# An antibody Fv against a desulfoferrodoxin domain protein

The target is the desulfoferrodoxin ferrous iron-binding domain-containing protein from a Lentisphaerota bacterium.

Target sequence (residues unprefixed): MKNHVRELYKCPKCNLAVEIASACGCEEPCMRCCGEKLVPVKANTVDAALEKHVPHVERVDDKLIVQIGSEPHPMTGAHHIVWIEVVGGAWSLRKYLTEDEKPCGEFKLCCSCKEKVKVRAYCNLHGLWEKEI

Starting Fv (heavy chain H: and light chain L:, each numbered sequentially): VH: EVQLQESGPSLVKPSQTLSLTCSVTGDSVGSEDWSWIRKFPGNKLEYMGYIKYDGKTFYHPSLKSRISITRDTSKNQHYLQLSSVTTEDTATYYCANRELEYWGEGTLVTVSA VL: DIVLTQSPATLSVTPGDSVSLSCRASQSVFMYLHWYQQKSHESPRLLIKYATKLESGIPSRFSGSGSGTDFTLSINSVETEDFGMYFCQQDVTKAQTFGGGTKLEIK

A model of the two together, with the target as the first chain:
Amino acid sequence: MKNHVRELYKCPKCNLAVEIASACGCEEPCMRCCGEKLVPVKANTVDAALEKHVPHVERVDDKLIVQIGSEPHPMTGAHHIVWIEVVGGAWSLRKYLTEDEKPCGEFKLCCSCKEKVKVRAYCNLHGLWEKEI
Amino acid sequence: EVQLQESGPSLVKPSQTLSLTCSVTGDSVGSEDWSWIRKFPGNKLEYMGYIKYDGKTFYHPSLKSRISITRDTSKNQHYLQLSSVTTEDTATYYCANRELEYWGEGTLVTVSA
Amino acid sequence: DIVLTQSPATLSVTPGDSVSLSCRASQSVFMYLHWYQQKSHESPRLLIKYATKLESGIPSRFSGSGSGTDFTLSINSVETEDFGMYFCQQDVTKAQTFGGGTKLEIK
Repeated sequence: MKNHVRELYKCPKCNLAVEIASACGCEEPCMRCCGEKLVPVKANTVDAALEKHVPHVERVDDKLIVQIGSEPHPMTGAHHIVWIEVVGGAWSLRKYLTEDEKPCGEFKLCCSCKEKVKVRAYCNLHGLWEKEI
Repeated sequence: EVQLQESGPSLVKPSQTLSLTCSVTGDSVGSEDWSWIRKFPGNKLEYMGYIKYDGKTFYHPSLKSRISITRDTSKNQHYLQLSSVTTEDTATYYCANRELEYWGEGTLVTVSA
Repeated sequence: DIVLTQSPATLSVTPGDSVSLSCRASQSVFMYLHWYQQKSHESPRLLIKYATKLESGIPSRFSGSGSGTDFTLSINSVETEDFGMYFCQQDVTKAQTFGGGTKLEIK
């Protein structure tokens, strides 16, 4: 099972999450935490409120207007959106959040960026959520 | 039901420190975040800042050098101090929770020589 | 600071009329725009949270719409108890701000 750039893996016992910055050709990643193999984090697979986790995105001119959920998501130390990211073909923009911030942001794209992009959000309790636009 | 009540002097001289108390009933001051807001003559509302459940604060940048928000969880109260006041600080002062869902009755403070 | 511009400043109506109050933000506030009513000698009362969510106990004649920078509070069939000041407020940033208000008054 090969890994790919931007794929997430998490520890099944603690809150550690890692992201692949440079992929390898190995069949299985040898990443471990707490004595356990890290497990892949697949987007949109956790049974949790879709209305609070799936990115809500509007494209206005050269900007993406992104908020995480059509309904407000909690932003507390125990439960919050860790980051929001816009992923293009050869680039990405990521905004990290504190518990005192709202899970939203404006992302400026170039004028020629009518390509599809993927908007991702990572919830510390409910994992990875994404939407392609 | 959460209730909030402001108390303190109604008249303060310029250059002095304005000090107000918010007394809370129906909730614990130590378990929630609390805000101060003021309303100037002419119906202009200004958000002043908050204190979090863990004691951390945020102050509006326009007030940052003059404002202090503190709390006493044993008395179930939180406090506003605004230093070096001028007549432009004359306003009705409200306390509220951070989400501005529950407001106190407000107290008019006049800054006059 | 994010500036919230409310219009009109004053709206004179007869009970039974339907009205819309505007709030425009200088930059996107996403869904984090809230509406308050303040009557004479009272504290502000939360009407609408997150642009569209009617607070418990608020009459259904009130509704909110919009997102981003343009927001509307609608009152369907104004009642005499509705006259007073209406404020929008954003909390998308820690430096929260209020609009200048719209006075709803009897014609």

All structures and binding changes here are computational predictions, not observations.

## The light-chain loops and the Glu99–Lys102 stretch

The first variant is L:p.Phe30Tyr + L:p.Met31Phe, both in CDR-L1. L:Phe30 lies on the target's strand residues Ile65, Val66, Cys104 and Gly105, while L:Met31 touches Gln67, Glu71 and Pro72 and makes a backbone hydrogen bond to Gln67. This binder is predicted to engage the target about as tightly as the starting design, which stays the reference. L:Tyr30 adds a hydrogen bond to the Gly105 backbone, but L:Phe31 loses the one to Gln67, so gain and loss may cancel.

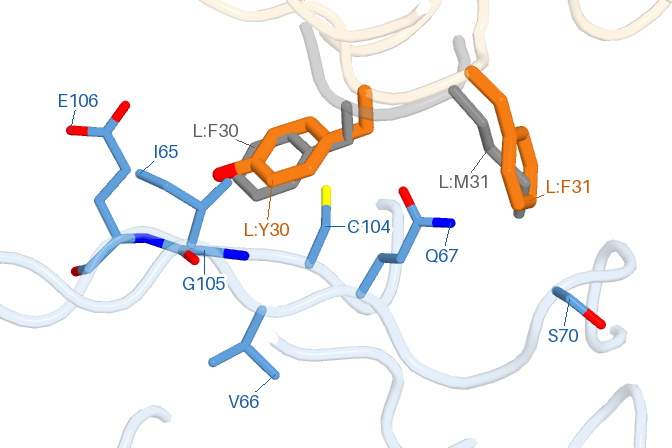
L:p.Phe30Tyr + L:p.Met31Phe near Ile65, Gln67 and Gly105, with old side chains gray, new ones orange and target residues blue. Each close-up shows one of several predicted models, with close polar atoms joined by dashes; the discussion ignores those that don't recur across predictions.

H:p.Lys52Asn + H:p.Arg98Met + L:p.Tyr32Glu changes both chains. H:Lys52 in CDR-H2 forms salt bridges with Glu99 and Asp100, H:Arg98 in CDR-H3 pairs with Asp100, and L:Tyr32 rests against Lys102 and Cys104. The mutant is expected to bind far less avidly than the reference. The model cannot place it reliably, but removing positive charges that face an acidic loop is a plausible cause.

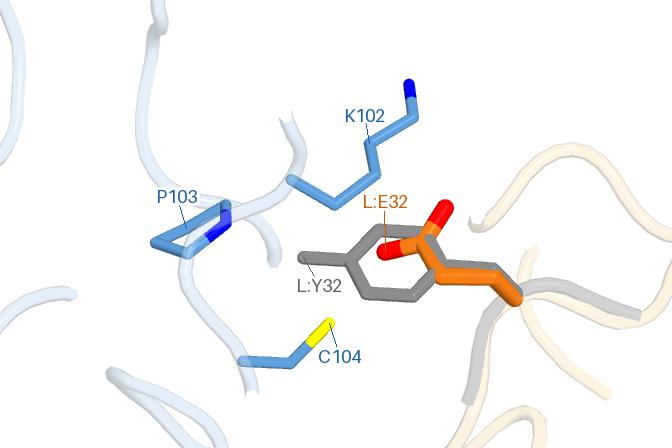
L:p.Tyr32Glu, overlaid on the earlier design's pose, beside Lys102, Pro103 and Cys104.

H:p.Tyr53Phe + L:p.Phe30Trp + L:p.Tyr50Ile replaces a tyrosine grazing Glu99, the ring on the target's strands, and a CDR-L2 tyrosine against Pro72. Its modelled grip is much looser than before. No trustworthy arrangement emerges. Tryptophan may be too bulky here, though its effect is not isolated.

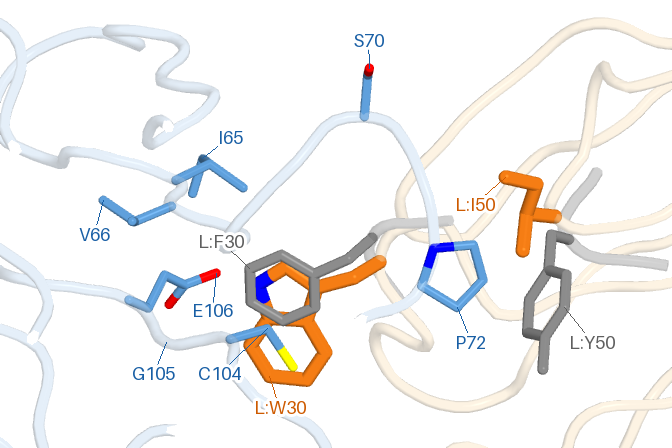
L:p.Phe30Trp + L:p.Tyr50Ile with Ile65, Pro72 and Cys104.

## The Glu106 edge and the Asp100 loop

In L:p.Ser28Arg + L:p.Tyr50Asn + L:p.Thr52Ser, the old L:Ser28 only brushes Glu106, L:Tyr50 touches Pro72, and L:Thr52 has no lasting contact. Benchmarked against the reference, the variant ranks higher for predicted binding and becomes the new reference. L:Arg28 lies along Ile65 and forms a salt bridge with Glu106, while L:Asn50 still meets Pro72. The long, charged arginine plausibly outweighs a lost salt bridge between L:Lys53 and Glu71, although the other replacements may contribute.

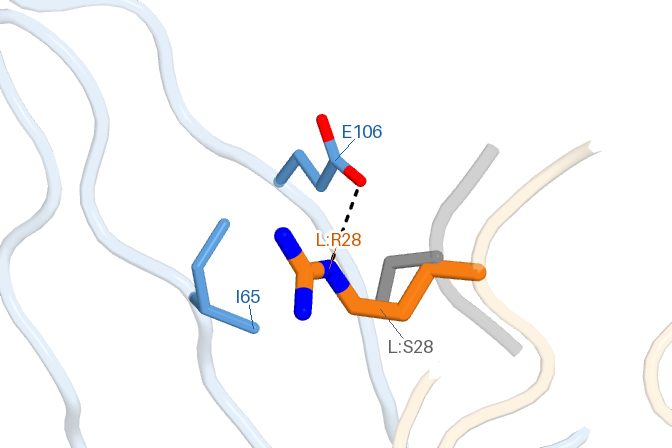
L:p.Ser28Arg beside Ile65 and Glu106.

Next comes H:p.Tyr53Leu + L:p.Arg28Lys + L:p.Phe30Tyr + L:p.Asp91Thr. In this reference, H:Tyr53 hydrogen-bonds to Glu99, L:Arg28 pairs with Glu106, L:Phe30 covers the strands, and L:Asp91 in CDR-L3 pairs with Lys102. The binder bearing these replacements is predicted to engage less tightly, and is dropped. L:Tyr30 keeps the ring's contacts, but L:Lys28 retains only Ile65, H:Leu53 lets go of Glu99, and L:Thr91 scarcely reaches Lys102. The lost polar contacts probably add up to the decline.

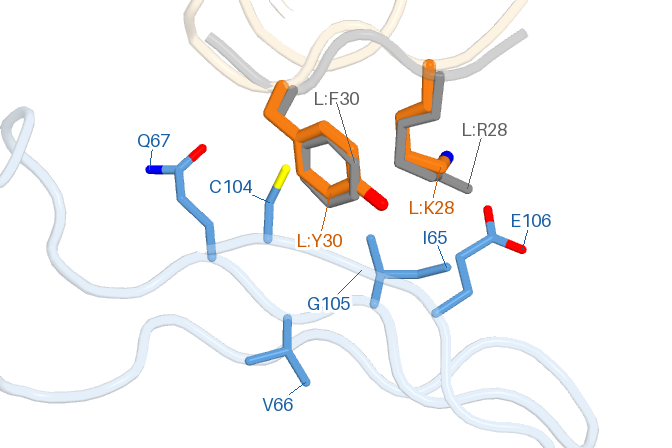
L:p.Phe30Tyr + L:p.Arg28Lys near Ile65, Gly105 and Glu106.

H:p.Tyr50Phe + L:p.Tyr32Ile alters a CDR-H2 tyrosine that hydrogen-bonds to Asp100 and the ring against Lys102 and Cys104. By prediction, this mutant should bind less avidly than the reference. H:Phe50, lacking the hydroxyl, loses Asp100. L:Ile32 keeps the old partners and adds Pro72, but its neighbors L:Phe30 and L:Met31 lose some packing. Either effect could be responsible.

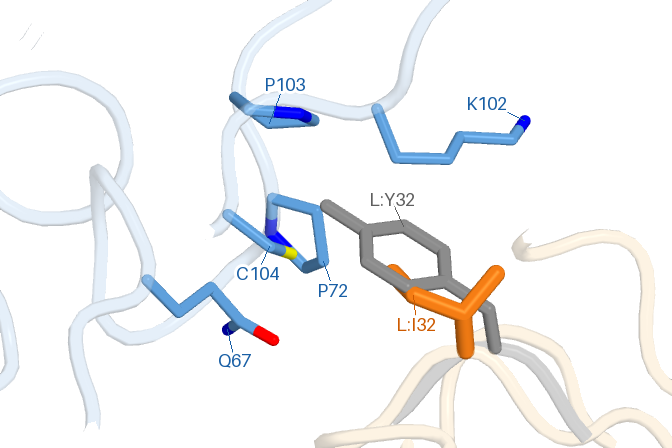
L:p.Tyr32Ile among Pro72, Lys102 and Cys104.

## In and around CDR-L1 and CDR-L2

L:p.Val29Thr + L:p.Ala51Ile changes two residues with no persistent target contact. The variant's computed grip is tighter than before, and it becomes the reference. Neither new residue holds the target either, so the contacts do not explain the gain. An effect on loop shape is possible.

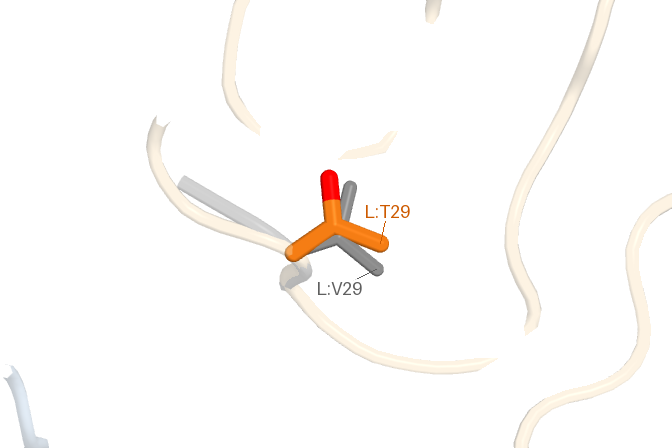
L:p.Val29Thr, with no target residue near enough to draw.

L:p.Arg28Ser + L:p.Thr29Val + L:p.Asn50Tyr + L:p.Ile51Thr restores three starting residues and puts threonine at L:51. Of the outgoing residues, L:Arg28 contacts Ile65 and Glu106, and L:Asn50 contacts Pro72. Against the reference, the variant ranks far lower for predicted binding. L:Tyr50 still meets Pro72, but L:Ser28 merely grazes Glu106. Losing arginine's reach likely matters, along with whatever L:Thr29 and L:Ile51 supply indirectly.

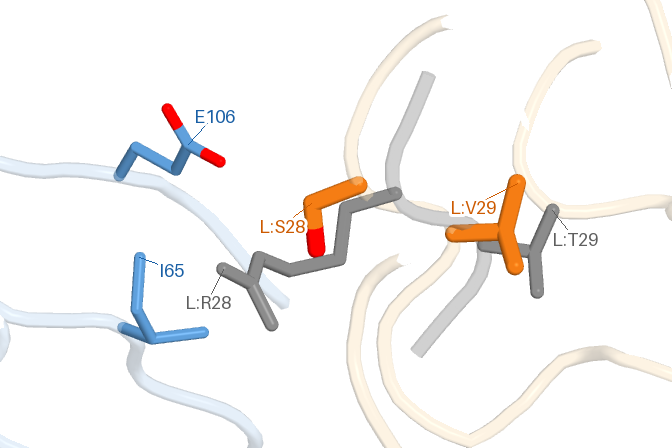
L:p.Arg28Ser + L:p.Thr29Val beside Ile65 and Glu106.

## The Gln67–Pro72 surface and the heavy-chain contacts

H:p.Asp54Asn + L:p.Met31Ile + L:p.Leu33Phe + L:p.Asp91Tyr spans three loops. H:Asp54 sits near the like-charged Glu99, L:Met31 touches Gln67, Glu71 and Pro72, L:Leu33 has no stable contact, and L:Asp91 pairs with Lys102. This binder is predicted to engage more tightly than the reference and takes its place. H:Asn54 removes the like-charge pairing, L:Ile31 keeps Pro72 and the backbone hydrogen bond to Gln67, and L:Phe33 stays off the target. L:Tyr91 trades the salt bridge for packing against Lys102, and L:Tyr32 gains Pro72. Reduced repulsion and added packing may both help, but no single replacement can be credited.

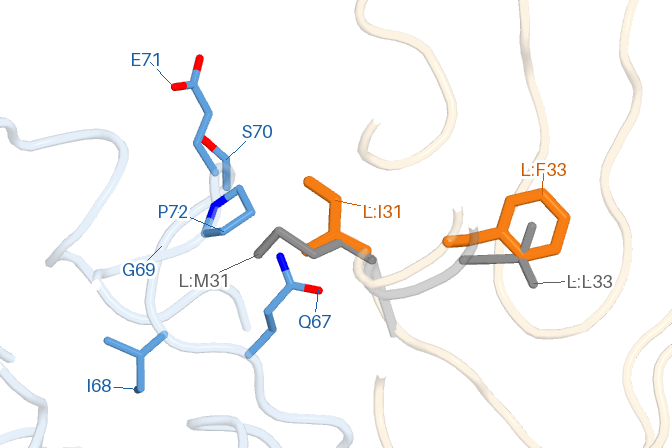
L:p.Met31Ile + L:p.Leu33Phe near Gln67, Glu71 and Pro72.

H:p.Tyr53Met + L:p.Ile31Asn exchanges the tyrosine bonded to Glu99 and the isoleucine against Gln67 and Pro72. The mutant is expected to bind far less avidly than the reference. L:Asn31 adds hydrogen bonds to Gln67 and the Ser70 backbone, but H:Met53 loses Glu99 and L:Phe30 slips off Val66. The new bonds may not repay those losses and the cost of stripping water from an amide.

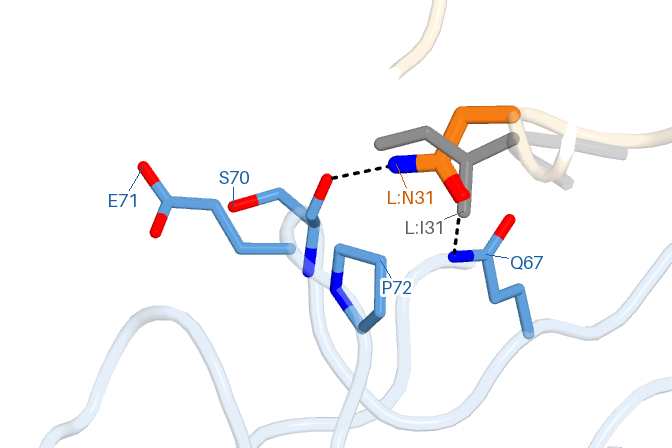
L:p.Ile31Asn with Gln67, Ser70 and Pro72.

L:p.Arg28Ser + L:p.Ile31Arg replaces the arginine on Ile65 and Glu106 and the isoleucine on Gln67 and Pro72. The predicted grip is much looser than before. L:Ser28 hardly reaches its partners, while L:Arg31 keeps Gln67 but exchanges Pro72 for His56. H:Lys52 and H:Tyr53 lose packing, and H:Arg98 lies close to the like-charged Lys102. Arginine at L:31 apparently cannot substitute for arginine at L:28, and may shift the whole fit.

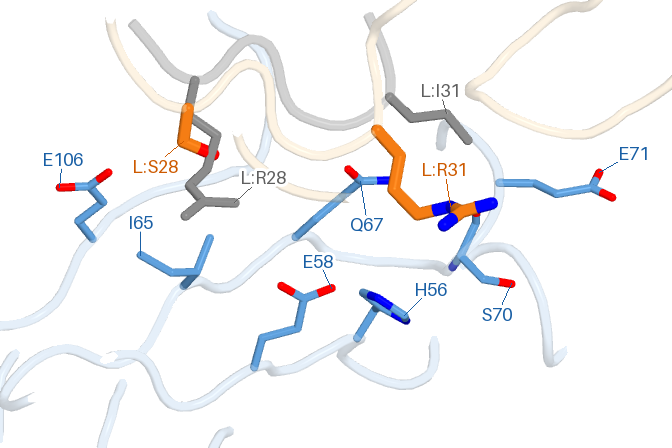
L:p.Ile31Arg + L:p.Arg28Ser near His56, Ile65, Gln67 and Glu106.

H:p.Arg98Tyr + L:p.Tyr32Asn + L:p.Asn50Phe + L:p.Tyr91Ser changes the arginine paired with Asp100 and the light-chain residues that together cover Pro72, Lys102 and Cys104. Compared with the reference, it ranks far lower for computed binding. Its placement is too uncertain to assign contacts. Removing a salt bridge and both rings around Lys102 is a likely explanation.

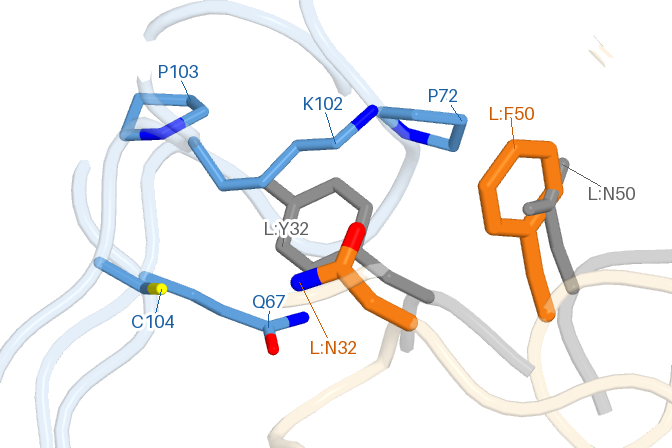
L:p.Tyr32Asn + L:p.Asn50Phe with Pro72, Lys102 and Cys104.

In H:p.Lys52Arg + H:p.Tyr53His + L:p.Ile31His + L:p.Asn50Val, the outgoing heavy-chain pair holds Glu99 and Asp100, and the light-chain pair covers Gln67 and Pro72. The binder is predicted to engage less tightly than the reference. H:Arg52 keeps the salt bridges and bonds to the Met75 and Glu99 backbones, L:His31 adds a hydrogen bond to Gln67, and L:Val50 retains Pro72. However, H:His53 loses Glu99 and H:Arg98 approaches Lys102, which may outweigh the additions.

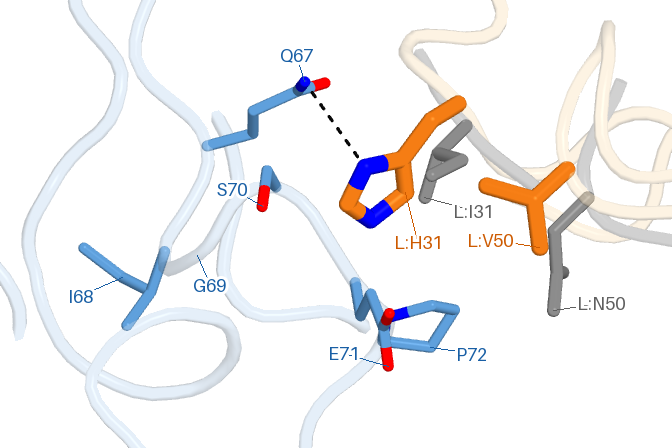
L:p.Ile31His + L:p.Asn50Val near Gln67, Ser70 and Pro72.

H:p.Tyr50Asp + L:p.Ile31Val + L:p.Tyr91Phe alters the tyrosine bonded to Asp100, the isoleucine on Gln67 and Pro72, and the ring on Lys102. In the model, this mutant should bind less avidly than the reference. L:Val31 preserves its position's contacts, but H:Asp50 loses Asp100 and L:Phe91 only skims Lys102. H:Lys52 loses its salt bridge to Glu99, although L:Lys53 regains one to Glu71. A weakened hold on the acidic loop is the probable cost.

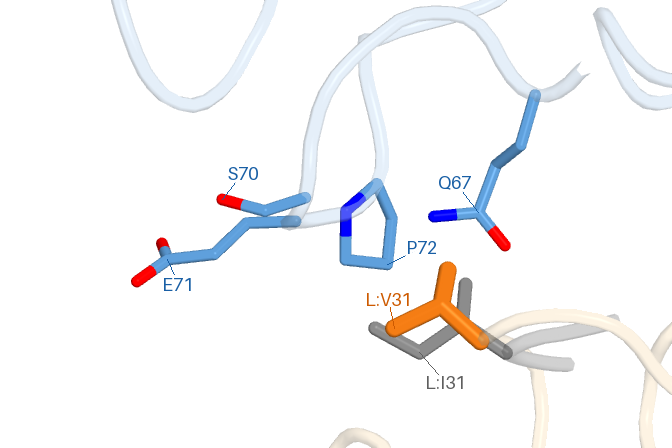
L:p.Ile31Val beside Gln67, Glu71 and Pro72.

## The whole interface

The best design overall is the last reference, predicted to bind far better than the start. It carries H:p.Asp54Asn + L:p.Ser28Arg + L:p.Val29Thr + L:p.Met31Ile + L:p.Leu33Phe + L:p.Tyr50Asn + L:p.Ala51Ile + L:p.Thr52Ser + L:p.Asp91Tyr, and its interface is modelled with confidence.

Final Fv: VH: EVQLQESGPSLVKPSQTLSLTCSVTGDSVGSEDWSWIRKFPGNKLEYMGYIKYNGKTFYHPSLKSRISITRDTSKNQHYLQLSSVTTEDTATYYCANRELEYWGEGTLVTVSA VL: DIVLTQSPATLSVTPGDSVSLSCRASQRTFIYFHWYQQKSHESPRLLIKNISKLESGIPSRFSGSGSGTDFTLSINSVETEDFGMYFCQQYVTKAQTFGGGTKLEIK

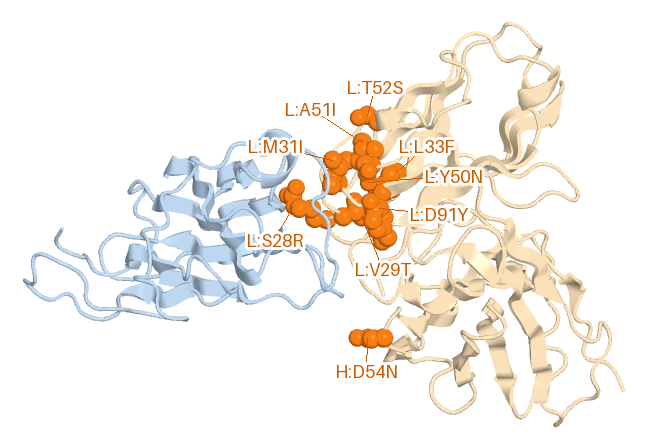
The final complex, with the target pale blue, the binder pale orange and side chains that differ from the start as orange spheres.

Because replacements come in groups, preferences at single positions are inferences. At Glu99 and Asp100, the predictions favor positive charge from H:Lys52 and H:Arg98, hydrogen bonds from H:Tyr50 and H:Tyr53, and a neutral residue at H:54. On the strands, they favor arginine at L:28 to reach Glu106 and a phenylalanine-sized ring at L:30. Across Gln67, Pro72 and Lys102, they favor a compact hydrophobic residue at L:31 and tyrosines at L:32 and L:91, with L:Asn50 sufficient against Pro72. The pair L:Thr29 and L:Ile51 is favored without steady target contact.

The predictions argue against acidic residues facing the acidic loop, shortening L:28, putting polar or charged side chains at L:31, and giving up the tyrosines at H:50, H:53 or L:32, even when new contacts appear elsewhere.